Client: A phenylalanine on a helix, one turn from an aspartate, marks the site on this thioesterase from Rhodobacterales, and I have a nanobody designed against it.

The target is: MRTYVQTWHCDEMGHMNVRHYLGMFDDAAFVLIAMIGHVTDDTYGWADVQHTLRYLQETPRGTAIVVTSELVKLGGKSMTVLHRMTDAATGDVLAEAETVTVYFDLKARKAAPIPDHFREALQAL

The starting nanobody is: EVQLVESGGGLVQAGESLRLSCAASGSSISNYPAGWYRQPPGKQREGVAAIVNSGMSGYAESVKGRFAISKANAKNTVYLQMNSLRPEDTAVYYCKVWRGSDSYWGQGTQVTVSS

Here is the predicted structure of the unmutated complex.
Amino acid sequence: MRTYVQTWHCDEMGHMNVRHYLGMFDDAAFVLIAMIGHVTDDTYGWADVQHTLRYLQETPRGTAIVVTSELVKLGGKSMTVLHRMTDAATGDVLAEAETVTVYFDLKARKAAPIPDHFREALQAL
Amino acid sequence: EVQLVESGGGLVQAGESLRLSCAASGSSISNYPAGWYRQPPGKQREGVAAIVNSGMSGYAESVKGRFAISKANAKNTVYLQMNSLRPEDTAVYYCKVWRGSDSYWGQGTQVTVSS
Repeated sequence: MRTYVQTWHCDEMGHMNVRHYLGMFDDAAFVLIAMIGHVTDDTYGWADVQHTLRYLQETPRGTAIVVTSELVKLGGKSMTVLHRMTDAATGDVLAEAETVTVYFDLKARKAAPIPDHFREALQAL
Repeated sequence: EVQLVESGGGLVQAGESLRLSCAASGSSISNYPAGWYRQPPGKQREGVAAIVNSGMSGYAESVKGRFAISKANAKNTVYLQMNSLRPEDTAVYYCKVWRGSDSYWGQGTQVTVSS
């Protein structure tokens, strides 16, 4: 997944503000979920329950970014995905996010088993 | 509410290109994520491409490098450029827009790729 660091992303020193790293990782997670399937019953959805972020290098304005996603763990009701942000030109790792996401029954307001079609798509990553 | 109408599908030979369009009406889609899904014959609907408000886009591995999603906000339209088409790309293609907790689907457009 690919994007660029824009002026509105940056602080006064011309580097991306930390708030936008999570936004880009959230975008990457959204795209991942869209690609592995769609929720056929609107009473269910995916909910992020934990993010662990590591900021490894400053990201200047104009940097072309690639975000990759790797399945770290697949539980019965949850998944853990590592998102890695890299500089597209250099290959340097700029930041990482480990996200725990739960399949959620919105009516019962509790975690639910991940449907088989999502499990199959996630295992094929 | 948003209404989505896909167009640009058809019958093509392997290696050719098509551009799908998804025209939105009723409300602007400029602030909402959009995506393309496809349903191959006898299979479940699968994700093809998505674009979020920031402009970040992602693709299924099977189409990466061949397909490109874009959103033209001035035309209230989402596009899917499909290059180097293969017979396995044969499917009904659906446009989707996520607006808050709701999502909207188009009616679908058939793409058939002959060998």

How do they meet?

Consultant: The structures and outcomes here are computed predictions, so real binding may differ. Numbering each chain sequentially, the target's F30 lies against the binder's P33 in CDR1, V52 in CDR2 and W98 in CDR3. The binder's S54 and M56 meet the target's D27. Farther along, the binder's framework Y37 hydrogen-bonds to the backbone of target A34 and, with R45 and W105, rests against target H38.

Client: What does V to I at position 52 of the binder do?

Consultant: Predicted binding is greatly reduced. The valine sits against the target's D27 and F30, whereas the isoleucine mutant has no reliable placement. One extra methylene may be too much for a snug spot.

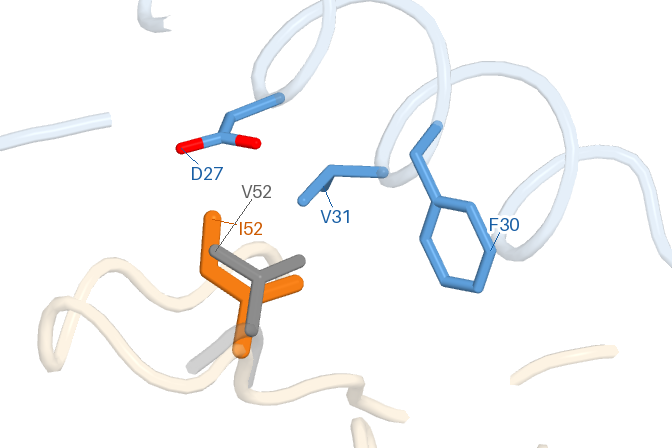
V to I at position 52 near target D27, F30 and V31, with the old side chain gray, the new one orange and target residues blue. Only one of the repeated predictions is pictured each time, with dashes for its possible hydrogen bonds; the description keeps to bonds found in a majority of the models.

Client: And A to Y at position 50, with S to L at position 57?

Consultant: That mutant ranks far worse. In CDR2, A50 touches the target's V31, and S57 grazes its M1 and R2. With both enlarged, the complex is uncertain. Crowding is plausible, but neither mutation can be singled out.

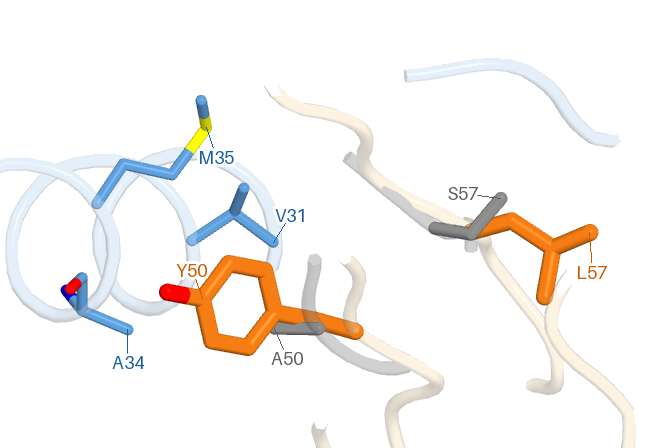
A to Y at position 50 and S to L at position 57, with target V31, A34 and M35.

Client: How about S to Q at position 54 and M to I at position 56?

Consultant: Predicted binding is sharply reduced. The serine hydrogen-bonds to the target's D27, while the longer glutamine bonds to its H9 instead. Isoleucine keeps methionine's contacts with target M1, T3 and D27 but loses M24 and A28. Either change could be costly.

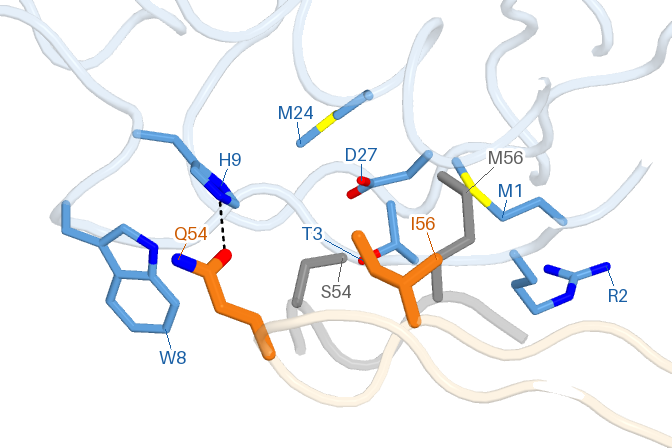
S to Q at position 54 and M to I at position 56, with target residues including T3, H9, M24 and D27.

Client: What about M to N at position 56, with Y to F at position 59?

Consultant: It ranks better and becomes the working design, carrying both mutations forward. Asparagine gives up the target's M24 and A28, stays against M1 and D27, and adds hydrogen bonds to T3 and D27. At 59, also in CDR2, tyrosine brushes target M35 and phenylalanine brushes V31 as well. The amide's new bonds are a plausible cause, though the two mutations arrive together.

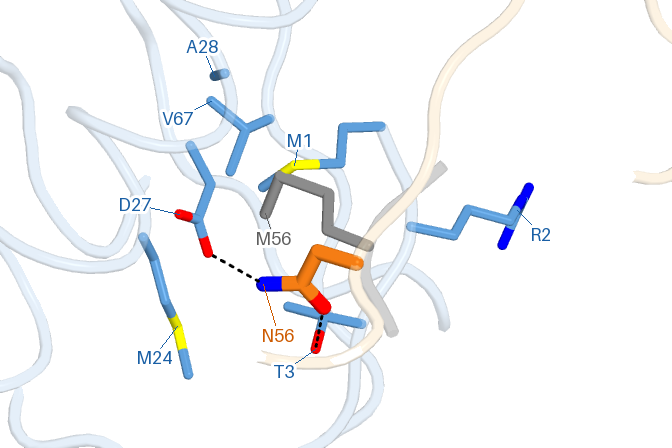
M to N at position 56, with target residues including M1, T3, M24 and D27.

Client: From there, what does N to W at position 56 give?

Consultant: Predicted binding is reduced. Tryptophan covers the target's M1, D27, A28 and V31, and the binder's Y37 gains contact with target G37. The hydrogen bonds to T3 and D27 disappear, however, and the added surface apparently doesn't repay them.

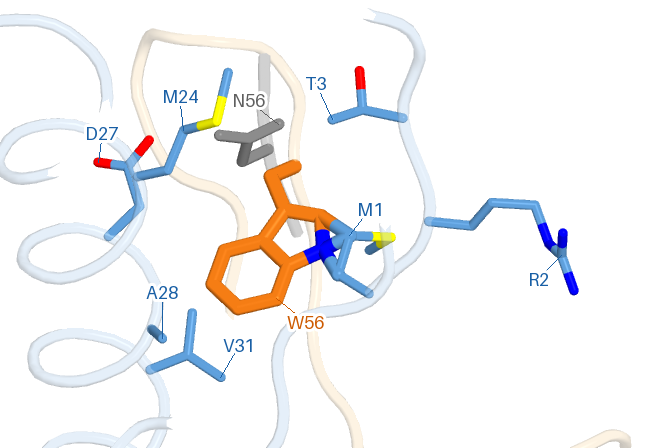
N to W at position 56, with target residues including M1, T3, D27, A28 and V31.

Client: And S to Y at position 54?

Consultant: This ranks far below the working design. Tyrosine loses the bond to the target's D27 and only skims T3. The nanobody moves, and its Y37 and W105 leave target H38. A hydroxyl on a large ring seems a poor substitute for one close to the backbone.

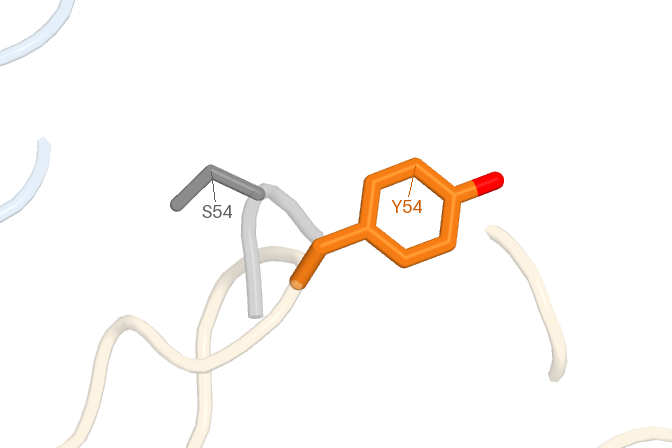
S to Y at position 54, with the old binder laid onto the new pose and no target residue near enough to draw.

Client: What happens with S to A at position 54?

Consultant: Predicted binding is heavily reduced, and the docking becomes uncertain. Alanine removes just the hydroxyl that bonds to the target's D27. Since it adds no bulk, the result suggests that the hydrogen bond itself matters.

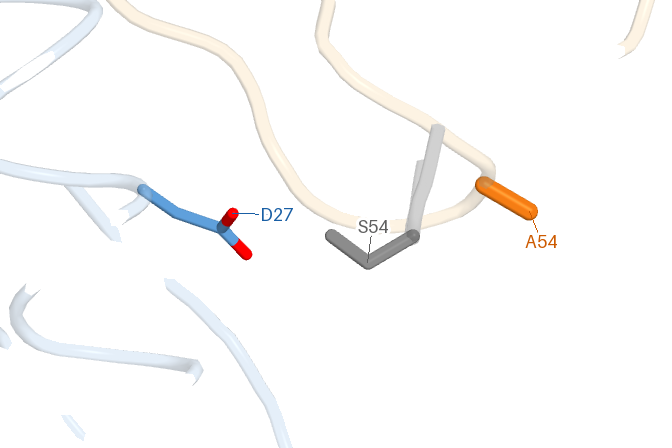
S to A at position 54, laid onto the earlier design's pose, with target D27.

Client: How does N to T at position 56 fare with S to A at position 57?

Consultant: The pair ranks much worse. Threonine still touches the target's M1 and D27 but lacks asparagine's hydrogen bonds to T3 and D27, perhaps because its hydroxyl falls short. Alanine also loses serine's faint contact with target M1 and V31, so the cost may be shared.

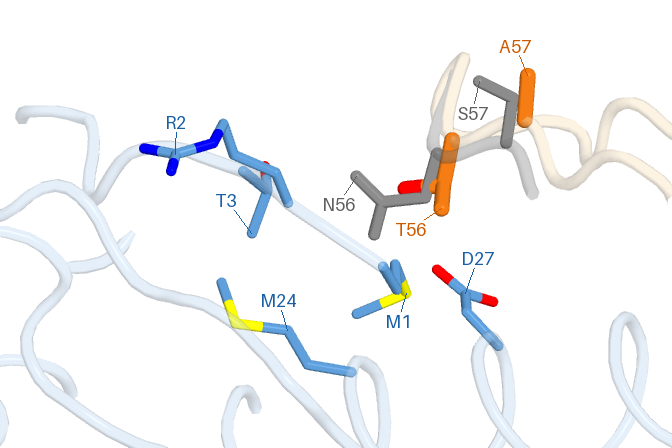
N to T at position 56 and S to A at position 57, with target M1, R2, T3, M24 and D27.

Client: In CDR3, what about W to M at position 98?

Consultant: Predicted binding is greatly reduced. Tryptophan lies against the target's F30 and A34, and with methionine no dependable binding mode emerges. Methionine is hydrophobic too, but a flexible chain probably can't replace that broad, rigid ring.

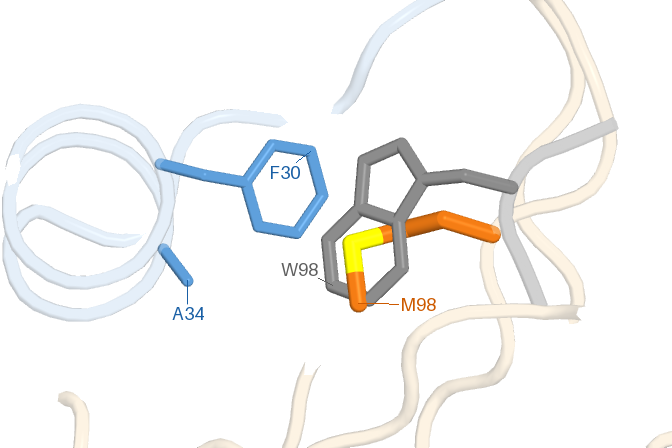
W to M at position 98, with target F30 and A34.

Client: And G to E at position 58?

Consultant: It ranks far worse, with no trustworthy placement. This CDR2 glycine lightly touches the target's V31 and M35. Glutamate would bring bulk and charge to that nonpolar patch, and it might also restrict the binder's backbone.

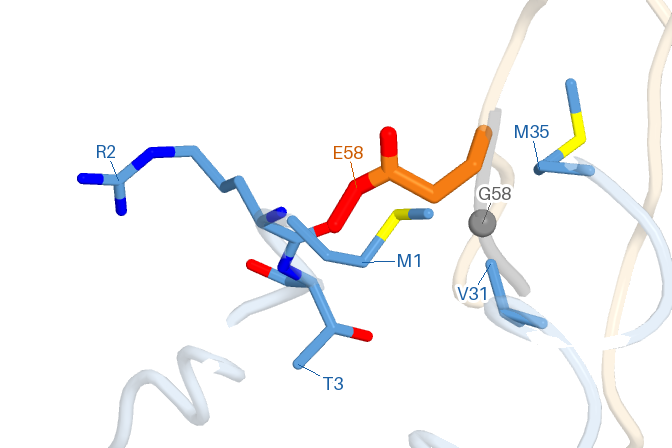
G to E at position 58, with target residues including V31 and M35.

Client: What of S to D at position 57, together with G to T at position 58?

Consultant: Predicted binding is steeply reduced. The original residues make only light contact, around the target's M1, V31 and M35, yet the mutant's position is uncertain. That fits a need for glycine at 58, though the aspartate could also be responsible.

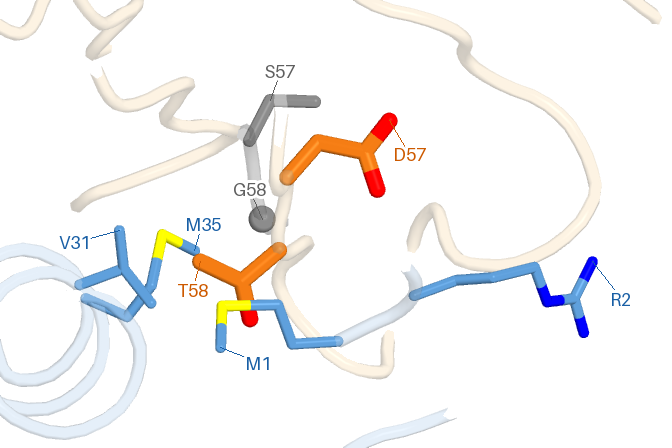
S to D at position 57 and G to T at position 58, with target M1, R2, V31 and M35.

Client: Suppose we take S to I at position 57 and S to N at position 101?

Consultant: That ranks worse. Isoleucine grazes the target's M1 and R2 where serine grazes M1 and V31. At 101 in CDR3, both side chains just reach target D42. Such small contact changes don't explain the drop.

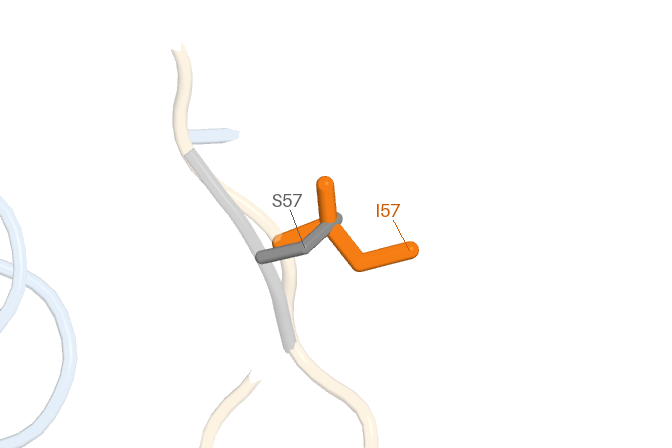
S to I at position 57, with no target residue near enough to draw.

Client: What does S to R at position 101 do?

Consultant: Predicted binding is essentially unchanged, and the working design keeps its serine. Arginine trades a faint touch on the target's D42 for contact with L106 in a loop, without forming a salt bridge. This position seems to have room but little to gain from the extra reach.

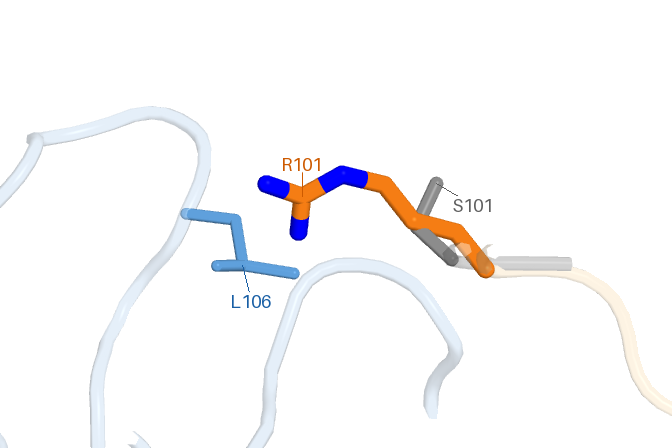
S to R at position 101, with target L106.

Client: And S to E at position 54, with W to F at position 98?

Consultant: The mutant ranks far worse. Glutamate has no lasting target contact, and its charge would be expected to repel D27, serine's partner. Phenylalanine keeps the target's F30 but exchanges A34 for W8 and D27. The nanobody sits differently, with its Y37 and W105 off target H38, and either mutation could drive that.

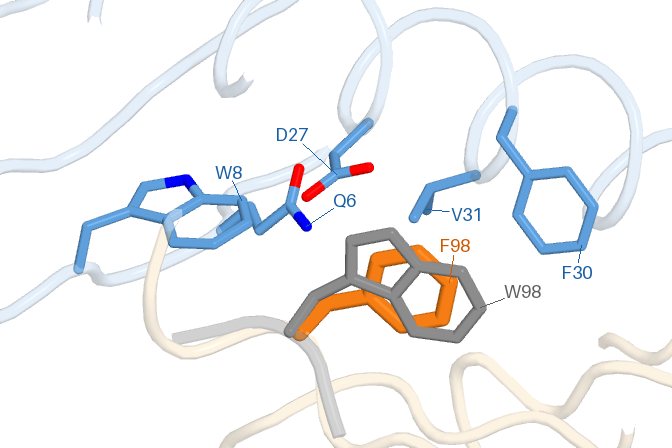
W to F at position 98, with the old binder laid onto the new pose and target Q6, W8, D27, F30 and V31 drawn.

Client: How about N to Q at position 56, again with W to F at position 98?

Consultant: Predicted binding is strongly reduced, and the complex can't be placed with confidence. Glutamine lengthens the side chain that bonds to the target's T3 and D27, while phenylalanine shrinks the ring against F30 and A34. Both could spoil the fit, and their effects can't be separated.

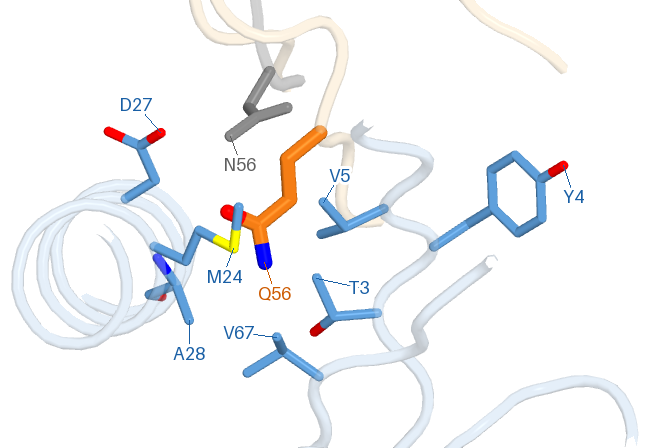
N to Q at position 56, with target residues including T3, M24, D27 and A28.

Client: What about S to P at position 54?

Consultant: It ranks much worse, leaving the binding mode unresolved. Proline has no hydroxyl to offer the target's D27, and its ring may also distort CDR2.

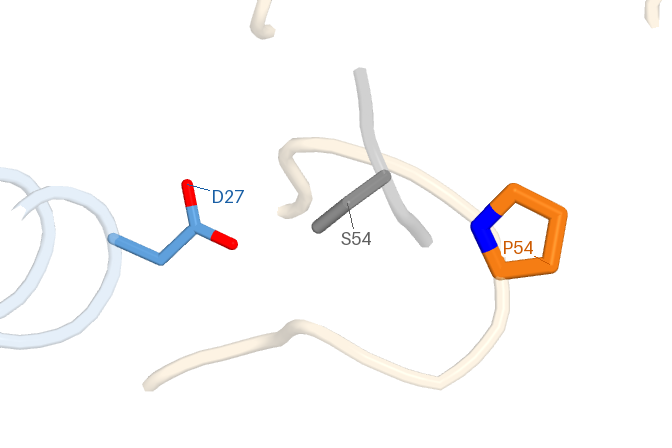
S to P at position 54, laid onto the earlier design's pose, with target D27.

Client: And S to K at position 54?

Consultant: Predicted binding is greatly reduced, with no reliable docking. Lysine could in principle pair with the target's D27, but it is much longer than the serine that bonds there. A short, well-placed donor appears to count for more than opposite charge.

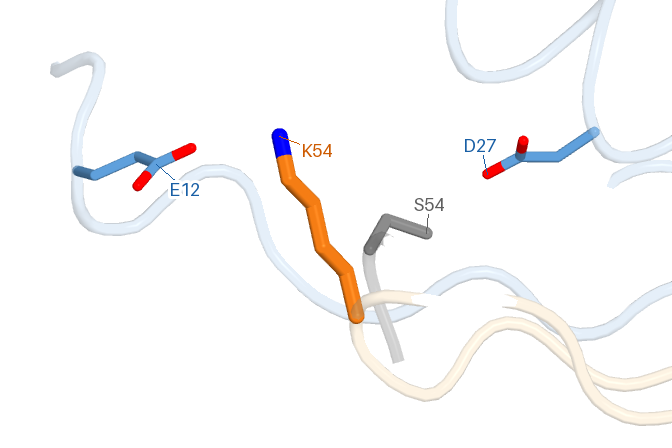
S to K at position 54, with target E12 and D27.

Client: What comes of N to L at position 56?

Consultant: That ranks far worse. Leucine touches the target's M1, T3 and D27 but can't hydrogen-bond through its side chain, and the binder's Y37 loses target H38. Because leucine is close to asparagine in size and shape, this comparison points to the polar amide as the valuable feature.

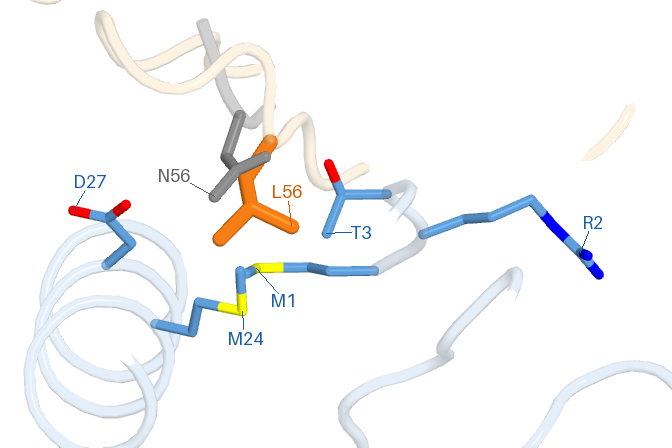
N to L at position 56, with target M1, R2, T3, M24 and D27.

Client: And S to R at position 103?

Consultant: Predicted binding is improved, so the arginine joins the working design. This CDR3 serine only grazes the target's D42, whereas arginine lies against it and hydrogen-bonds to the backbone of target Y44. The binder's K96 gains a salt bridge to D42, and its W105 bonds to D42 and touches target V39. The binder's Y37 and W105 lose target H38, but the new polar network apparently outweighs that.

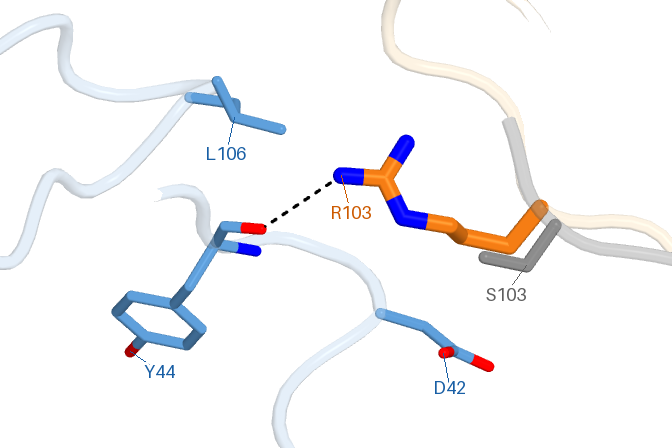
S to R at position 103, with target D42, Y44 and L106.

Client: Which design is best overall?

Consultant: The one combining M to N at position 56, Y to F at position 59 and S to R at position 103. It ranks far better than the start, and its predicted interface is confident.

Its sequence is: EVQLVESGGGLVQAGESLRLSCAASGSSISNYPAGWYRQPPGKQREGVAAIVNSGNSGFAESVKGRFAISKANAKNTVYLQMNSLRPEDTAVYYCKVWRGSDRYWGQGTQVTVSS

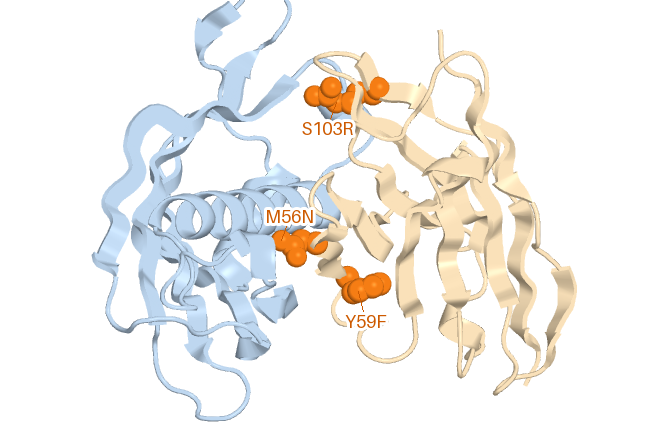
The whole final complex, with the target pale blue, the binder pale orange and side chains that differ from the start as orange spheres.

Client: So what does this target want from a binder?

Consultant: The predictions favor a close hydrophobic fit with well-placed polar groups on either side. Around the target's F30 and A34, keep the binder's P33, a compact valine at 52, a broad tryptophan at 98 and the backbone bond from Y37. For the target's D27, they favor short hydrogen-bonding side chains: serine at 54 and asparagine at 56, which also bonds to T3. At the target's D42 and Y44, they favor arginine at 103, supported by K96 and W105, while arginine at 101 brings no clear gain.

They argue against replacing S54, putting leucine or tryptophan at 56, enlarging V52, swapping W98 for methionine or giving position 58 a glutamate. Caution at 50 and 57 rests only on paired mutations, and the separate value of F59 is unknown. Above all, avoid trading the hydrogen bonds around the target's D27 for more hydrophobic contact.